The target is an FHA domain-containing protein from unclassified Acidobacteriota.

Target sequence: MMVECPQCGTADLLDEESFGGRSKLQVECTKCGHLYLARAAVPLEEPAGGAKKPKEIRHTGLTTVVEIRTRLPEGKKVALVVMKGPARGTVLPITKPEVILGRVDADLVIPDTQISGKHCTLEIRDTAAILRDLGSTNGIFVGAEQVKTARLEHLSEFRIGATTLMFTVTDAE

Starting minibinder sequence: GEEEEEEEEEEEFFYRKIFLDAMLMRFKRLIREGLYSRSEYQFYRRVFKNAIKQARRAKRYALAEYFKEEYEKFKRFIREAQ

A model of the two together, with the target as the first chain:
């Protein structure tokens, strides 16, 4: 069935079997990372087959179907490493599954005058993360491209203001 | 107390290790993309040398040797990339 992200409008295919007998399934947009509820196209309610617990996540080829798990990875340390900018050389540990990055009154404070007070959020999804712009003045850049959202993996880089950051996931040993 | 200072020192060295690893991975990427610069190399070289000195001053000799080995890998990578 076809699903459409309510945030960015990206259309993807979702395998009906992914619902596991449920009428709704939470999915992650492959482009912007927005979590939203997808509804089964034509659910028939059966009086004898009660809903079961969600089944394991299955790939449909075009969209990743996941259980919603905003969480820090077990046995690993998640951090942002400042690679360029006024705070170059700083390591910013991420100890909460969702953090706000900004110049002031943020979970991770970066002393860069080109960064908005509350500039963006970073939501940790095990070993990956979703970066979202909070209406910042100067935006978020991945390479030369300004983006409103980005999916980050180990060693992904992004820039806010004059500061270049690298997302890292390291074994805690 | 002494336990708090030792724990903070261990955490500081752990984050310095993270930074050094990130620098090495970034530098490898810059070389592959043709964005290598001498100023980046000199910065990374100073960071490695300072990390080795700080570990030795703290009498963390195994850690100092780890940083030295990483620095030698960094230098070897540069020679082989040219």
């Amino acid at each position: 069935m076809m699903v459409e992200c309510p945030q960015c409008g990206t259309a993807d295919l979702l395998d009906e079997e992914s619902f596991g007998g449920r009428s709704k399934l939470q999915v992650e947009c492959t482009k912007c990372g927005h979590l939203y509820l997808a509804r089964a196209a034509v659910p028939l309610e059966e009086p004898a087959g009660g809903a079961k617990k969600p089944k394991e996540i299955r790939h449909t080829g075009l969209t990743t179907v996941v259980e919603i798990r905003t969480r820090l990875p077990e046995g690993k340390k998640v951090a942002l490493v400042v690679m360029k900018g006024p705070a170059r050389g700083t390591v910013l540990p991420i100890t909460k599954p969702e953090v706000i990055l900004g110049r002031v009154d943020a979970d991770l404070v970066i002393p860069d005058t080109q960064i908005s007070g509350k500039h963006c959020t970073l939501e940790i999804r095990d070993t990956a993360a979703i970066l979202r712009d909070l209406g910042s003045t100067n935006g978020i850049f991945v390479g030369a491209e300004q983006v409103k959202t980005a999916r980050l993996e180990h060693l992904s880089e992004f820039r806010i203001g004059a500061t270049t950051l690298m997302f890292t996931v390291t074994d805690a040993e | 107390g002494e336990e708090e200072e030792e724990e903070e020192e261990e955490e500081e060295f752990f984050y310095r290790k993270i930074f050094l690893d990130a620098m090495l991975m970034r530098f490898k990427r810059l070389i592959r993309e043709g964005l290598y610069s001498r100023s980046e190399y000199q910065f990374y070289r100073r960071v490695f040398k300072n990390a080795i000195k700080q570990a030795r001053r703290a009498k963390r000799y195994a850690l100092a040797e780890y940083f030295k080995e990483e620095y030698e890998k960094f230098k070897r990578f540069i020679r082989e990339a040219q």

All structures and effects on binding described here are computational predictions, not measurements.

## Round 1: A22→E, M23→P, R29→I, F43→P

Editing the binder with A22→E, M23→P, R29→I and F43→P gives a large predicted loss. In the starting design, helix 1 rests A22 on target V81 and M83 and M23 on target M83, while R29 forms a salt bridge with target E157. F43, in helix 2, lies against target R88.

The variant cannot be placed reliably on the target, so its contacts are unknown. Prolines probably disrupt both helices, and glutamate seems a poor match for a hydrophobic patch, but the effects cannot be separated. The starting design remains the current lead.

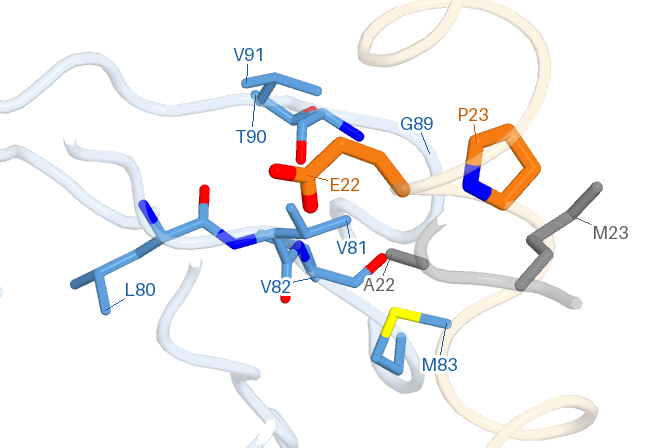
A22→E and M23→P laid onto the earlier pose near target V81 and M83, with old side chains in gray, new ones in orange and target residues in blue. In every panel, a dashed line is a polar contact in that particular model; the text counts only contacts that most of the models share.

## Round 2: F43→Y, Q54→D

With F43→Y and Q54→D, both in helix 2, predicted affinity is higher. Tyrosine lies against target R88 as phenylalanine did, and its hydroxyl may suit the polar surroundings of an arginine. Position 54 has no lasting contact with the target in either form, and binder R26 stops packing against target K84. Neither edit can take the credit alone, and both enter the current lead.

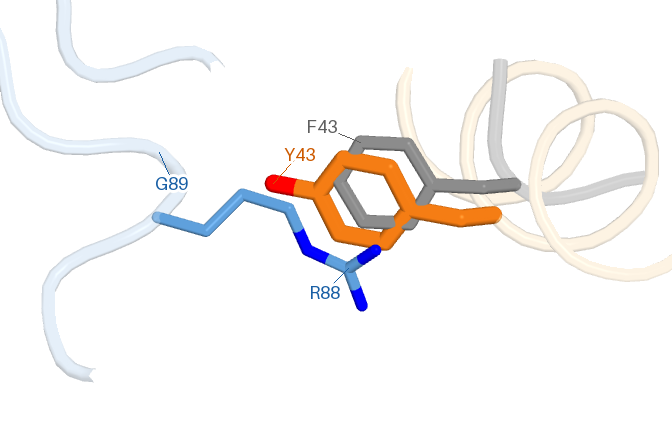
F43→Y beside target R88 and G89.

## Round 3: F19→L, A22→F

The helix 1 pair F19→L and A22→F scores far below the current lead. Leucine keeps the contacts of F19 with target G89 and V91 but loses V81. Position 22 also leaves V81, as its new ring reaches target H154, L155, M166, T168 and T170 instead.

Binder M25 gains contact with target M166, and binder E40 forms a salt bridge with target R88, yet these additions do not compensate. Uncovering V81 or wedging a large ring into a close-fitting spot could explain the result.

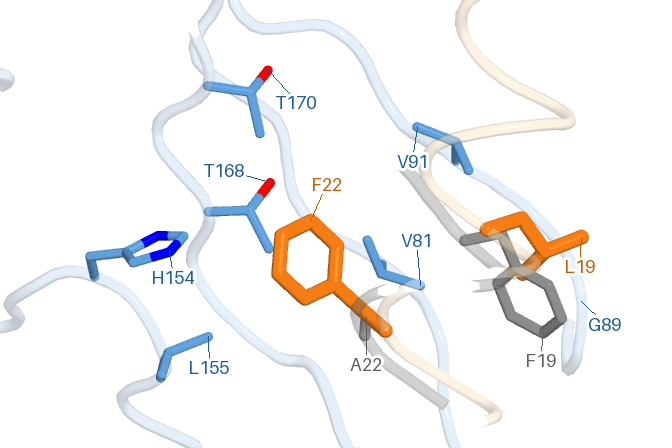
F19→L and A22→F among target V81, G89, V91, L155 and T168.

## Round 4: R26→Y

R26→Y alone brings a predicted gain and joins the current lead. The arginine, in helix 1, packs against target M83, E157 and M166 and forms a salt bridge with E157, but it also sits near the positive charge of target K84. Tyrosine keeps the same packing partners without the bridge or the repulsion. Its ring probably suits the methionines better, and target E157 still has a partner in binder R29, which now packs against it too.

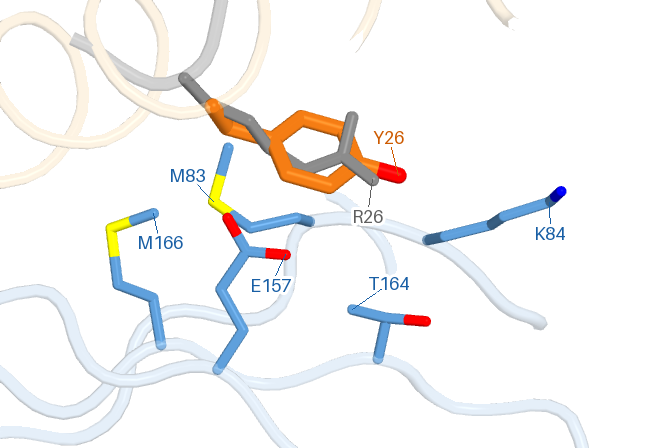
R26→Y with target M83, K84, E157 and M166.

## Round 5: E8→R

E8→R leaves predicted affinity about the same. This early position in helix 1 makes no sustained contact with the target as either glutamate or arginine, which is probably why reversing its charge matters so little. The current lead keeps E8.

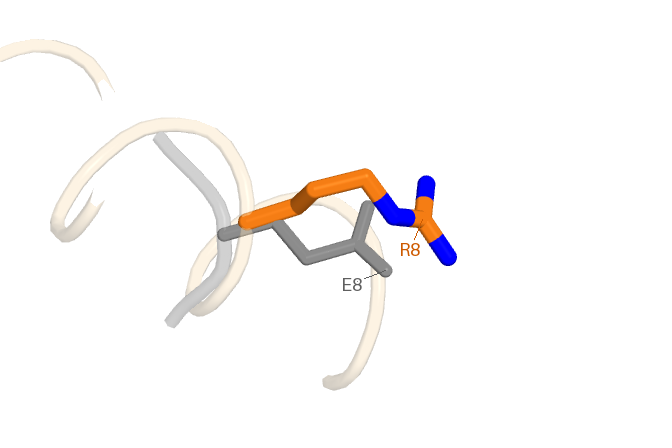
E8→R, with no target residue near enough to show.

## Round 6: E2→R, E12→M, M23→S, E33→R

The helix 1 edits E2→R, E12→M, M23→S and E33→R are together computed to be favorable. Positions 2 and 12 stay out of the interface. E33 had no steady partner, whereas R33 forms a salt bridge with target E157. The small S23 only grazes target M83, where methionine had packed, and binder A22 now settles against that residue.

Binder I18 also gains contact with target T168, and binder R29 trades its packing on target E157 for a hydrogen bond to the backbone of target L155. The new salt bridge and a closer fit of the helix are plausible causes, though no edit is isolated. All four carry forward into the current lead.

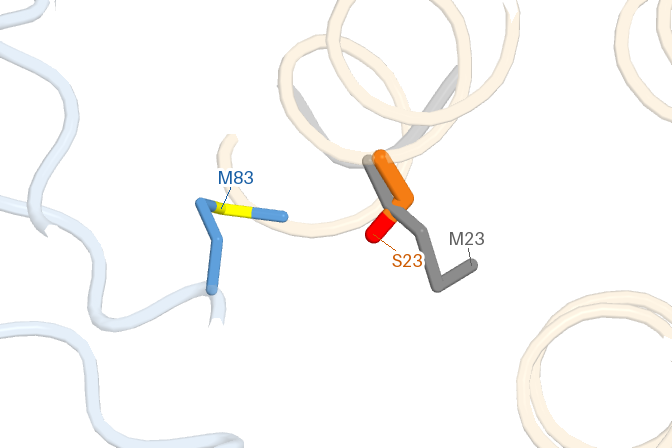
M23→S next to target M83.

## Round 7: Y15→V, I18→R, R29→K, Y43→W

Predicted affinity is much lower with Y15→V, I18→R, R29→K and Y43→W. Valine at 15 keeps target V91 but no longer reaches P93. Where I18 lay against target T168 and T170, arginine hydrogen-bonds to them and extends over K77, A79, V81 and V91. Lysine at 29 holds the backbone of target L155 but loses the salt bridge to E157, while tryptophan at 43 stays on target R88.

Binder F14 also loses target T170 and A172, and binder F19 loses target V91. The new hydrogen bonds apparently cannot offset the lost packing, the lost bridge and a charge on a largely hydrophobic surface.

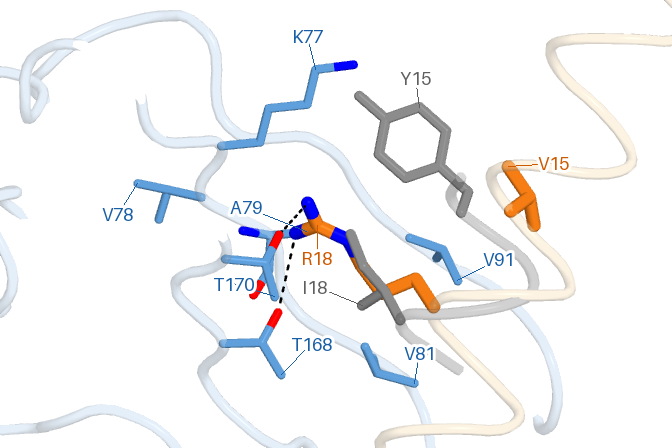
Y15→V and I18→R near target K77, V81, V91, T168 and T170.

## Round 8: E11→K

E11→K is computed to be neutral and is not kept. Neither side chain at this helix 1 position engages the target steadily. Binder R29 picks up some packing against target L155, with no evident benefit.

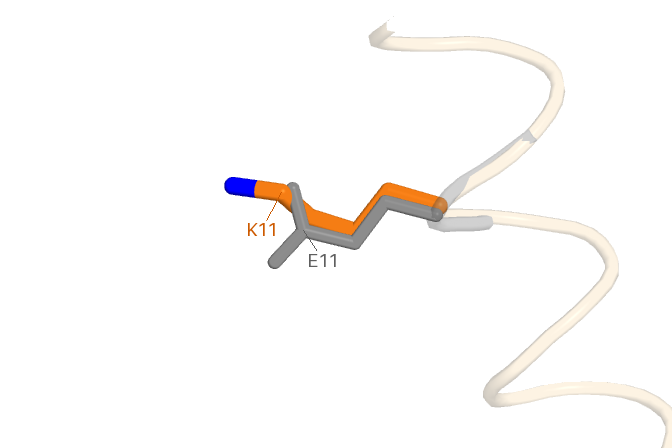
E11→K, with the target too distant to be drawn.

## Round 9: E7→R, E65→R

The variant carrying E7→R and E65→R scores about level with the current lead. Position 7 in helix 1 and position 65 in helix 3 are outside the interface before and after, so extra positive charge there seems to offer nothing. Both glutamates stay.

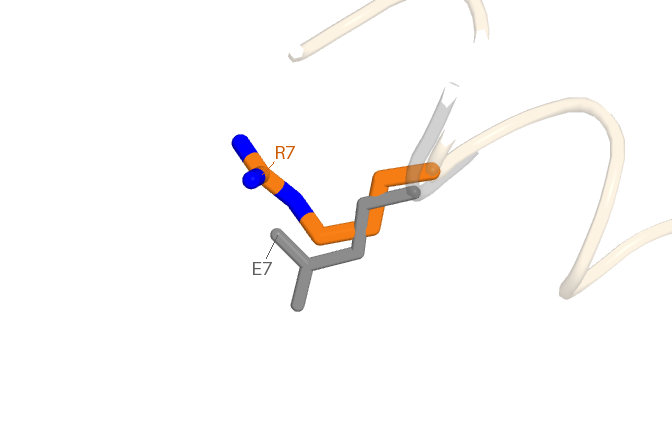
E7→R, with no target residue in drawing range.

## Round 10: E8→R

E8→R, now made on the lead from round 6, again produces no appreciable predicted change. As in round 5, neither glutamate nor arginine finds a stable partner on the target, and the edit is left out.

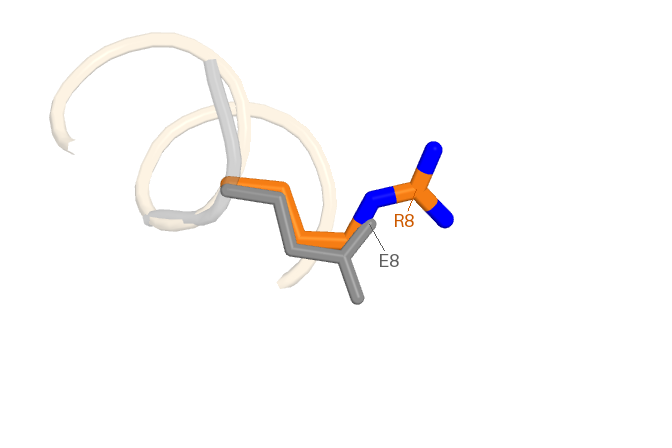
E8→R, with the old binder laid onto the new pose and no target residue close enough to show.

## Round 11: M25→R, Y26→H

Combining M25→R with Y26→H gives a predicted loss. Arginine at 25 keeps methionine's contact with target L155 and adds M166. Histidine at 26 stays on target M83 and hydrogen-bonds to E157, but lacks tyrosine's packing against E157 and M166.

Binder R33 loses its salt bridge to target E157, and binder Y44, in helix 2, loses both its packing on target M83 and its hydrogen bond to that residue's backbone. The smaller ring may support these neighbors less well, although R25 could also be responsible.

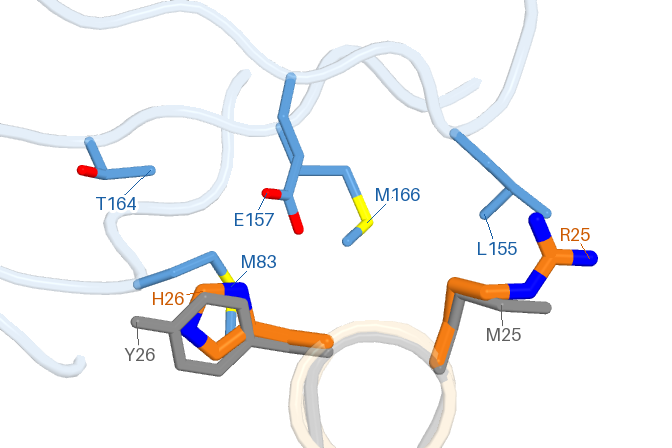
M25→R and Y26→H near target M83, L155, E157 and M166, with the old binder laid onto the new pose.

## Round 12: I18→Q, Y26→F, R29→K, Y43→L

The set I18→Q, Y26→F, R29→K and Y43→L is computed to be highly unfavorable. No dependable pose emerges, so only the old contacts offer clues. The edits put a polar group where I18 meets target T168 and T170, remove the hydroxyl of Y26, shorten the side chain that holds target L155 and E157, and take the ring away from target R88. Any of these could contribute, so the round says little about phenylalanine at 26 by itself.

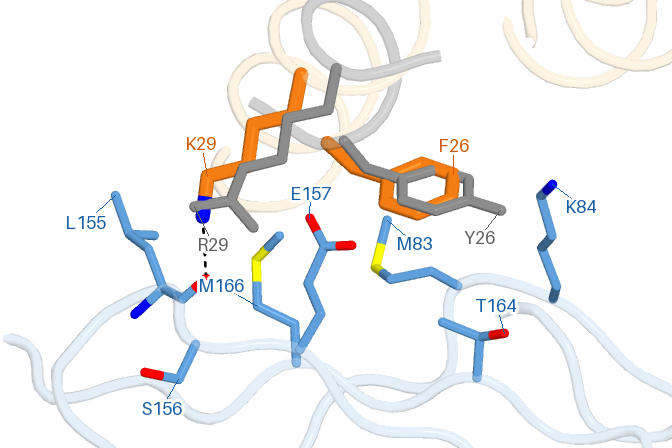
Y26→F and R29→K with target M83, L155, E157 and M166.

## Round 13: R29→W

On its own, R29→W causes a large predicted loss. Arginine provides a salt bridge to target E157 and a hydrogen bond to the backbone of target L155. Tryptophan packs against E157 and hydrogen-bonds to it, but supplies neither the charge nor the backbone bond.

Binder Y26 also loses target E157 and M166, and binder R33 loses its salt bridge. The bulky ring appears to upset the whole cluster around target E157.

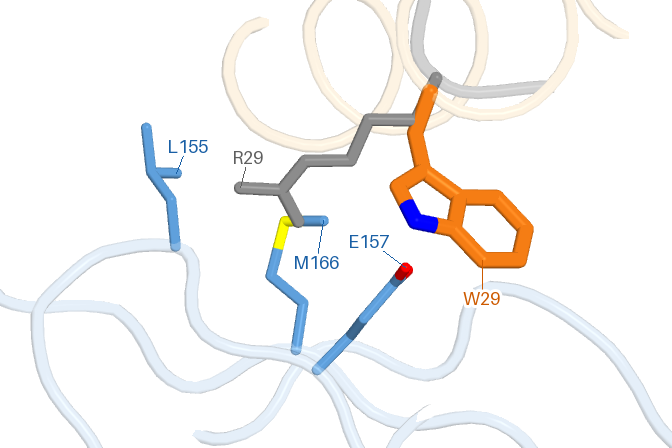
R29→W beside target L155, E157 and M166.

## Round 14: A22→I, Y26→W

With A22→I and Y26→W, the design scores below the current lead. Both larger side chains keep the old partners and add more: isoleucine reaches target M166 and T168, and tryptophan reaches target K84 and T164.

Meanwhile binder F14 loses target T170, binder I18 loses target T168, and binder Y44 loses its hydrogen bond to target M83. Added bulk in the middle of the interface may keep the surrounding residues from seating.

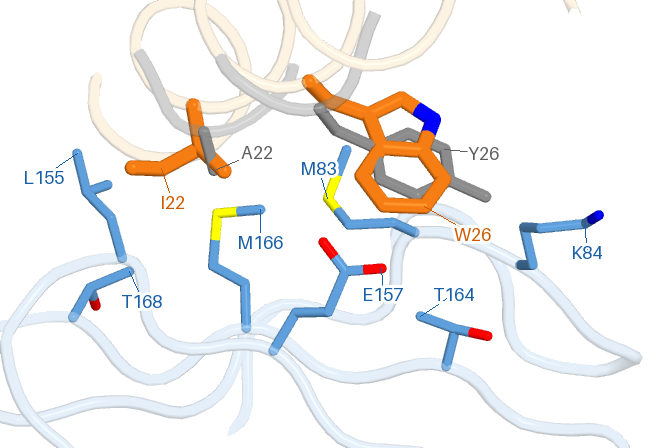
A22→I and Y26→W among target M83, K84, T164, M166 and T168.

## Round 15: F19→Q, A22→I

F19→Q with A22→I makes predicted affinity far lower. F19 covers target V81, M83, G89 and V91, whereas glutamine packs only on V91 and hydrogen-bonds to the backbone of G89. Isoleucine at 22 behaves as in round 14, with the same losses at binder F14 and I18, and here the salt bridge from binder R33 to target E157 also disappears.

Since both rounds share I22, the steeper drop suggests that a hydrogen bond is a poor substitute for the ring at 19, though the variants also differ at 26.

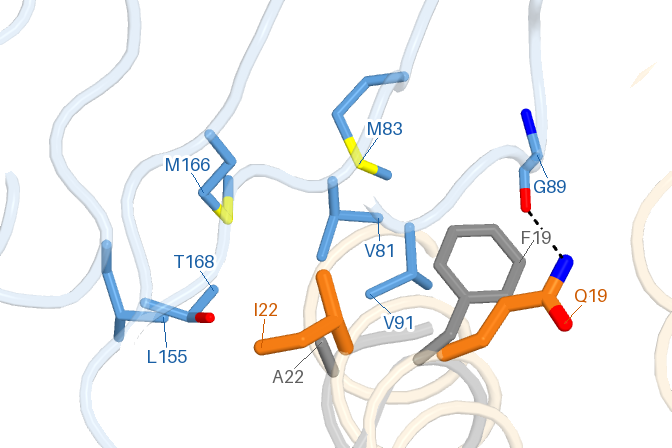
F19→Q and A22→I near target V81, M83, G89 and V91, with the old binder laid onto the new pose.

## Round 16: Y26→E

Y26→E is computed to be unfavorable. Of tyrosine's packing partners, glutamate keeps only target M83, and it brings a negative charge close to target E157. The binder shifts, its R29 and R33 lose their salt bridges to E157, and its Y44 loses the hydrogen bond to target M83. Both repulsion and the missing ring may play a part.

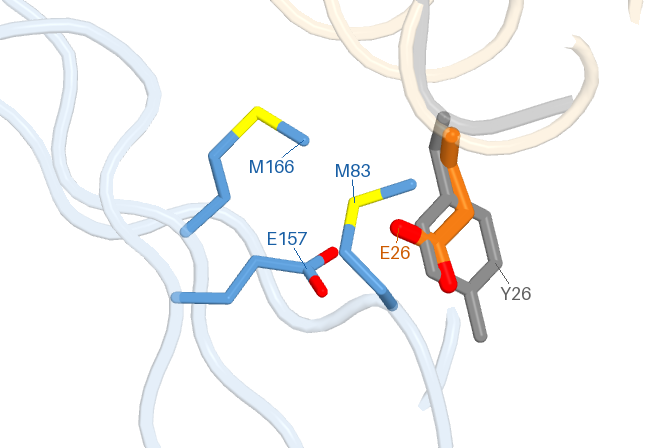
Y26→E by target M83, E157 and M166, with the old binder laid onto the new pose.

## Round 17: Y26→Q

A large predicted loss follows from Y26→Q. Glutamine rests on target M83 but gives up tyrosine's contacts with E157 and M166, and the binder again loses the R33 salt bridge and the Y44 hydrogen bond.

Because glutamine is neutral, the problem it shares with glutamate is more likely lost ring packing than charge. The contacts do not explain why glutamine fares worse.

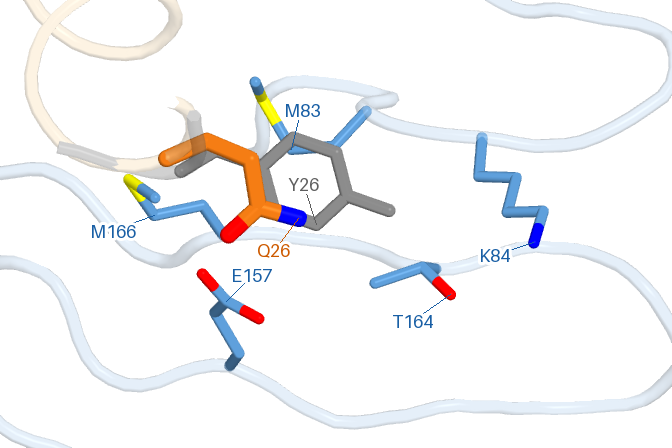
Y26→Q with target M83, K84, E157 and M166.

## Round 18: E40→D

Predicted affinity is essentially unchanged by E40→D. In helix 2, glutamate just brushes target K84, and the shorter aspartate just brushes target R88. One marginal contact replaces another, and the current lead keeps E40.

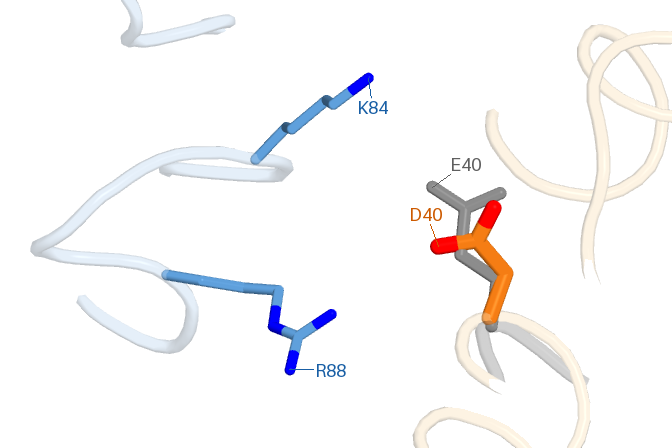
E40→D near target K84 and R88.

## The final design

The best design is the lead from round 6, which scores far above the start and has a confidently predicted interface. It carries E2→R, E12→M, M23→S, R26→Y, E33→R, F43→Y and Q54→D.

Final sequence: GREEEEEEEEEMFFYRKIFLDASLMYFKRLIRRGLYSRSEYQYYRRVFKNAIKDARRAKRYALAEYFKEEYEKFKRFIREAQ

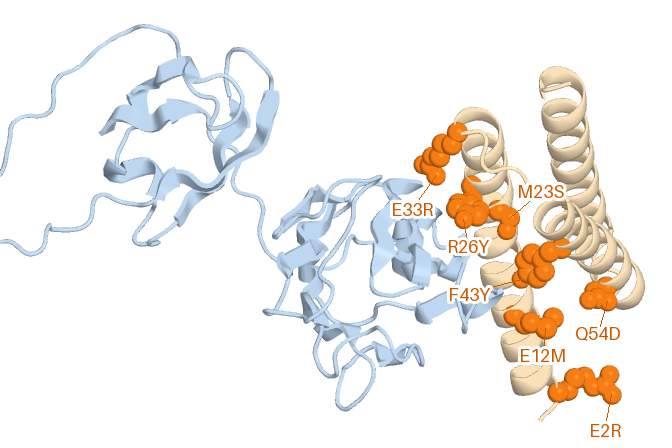
The final complex, with the target in pale blue, the binder in pale orange and side chains that differ from the start as orange spheres.

## What this target wants from a binder

The predictions favor a helix that lays a hydrophobic face across the target's strands. Binder F14 covers target K77 and T170 to A172, Y15 covers V91 and P93, I18 covers T168 and T170, and M25 covers L155. At the center, an aromatic F19 and a small A22 share target V81 and M83. Variants that replace this ring or enlarge the alanine all score lower, though always with other edits present.

The clearest single-edit evidence concerns binder positions 26 and 29. Tyrosine is the best residue tried at 26, where it spans target M83, E157 and M166. Arginine at 29 holds both target E157 and the backbone of L155, and binder R33, introduced alongside the small S23, adds its own bridge to E157. From helix 2, binder Y43 offers a ring to target R88, and Y44 packs on target M83 and bonds to its backbone.

The predictions argue against prolines in the contacting helices, polar or charged residues at binder positions 18, 19 and 22, glutamate or glutamine at 26, and tryptophan at 29. Charge reversals at 7, 8, 11 and 65 make little difference. New contacts alone are a poor guide: the salt bridge from binder E40 to target R88 appears in many variants with lower predicted affinity. The favored designs keep the close hydrophobic fit and the cluster around target E157 intact together.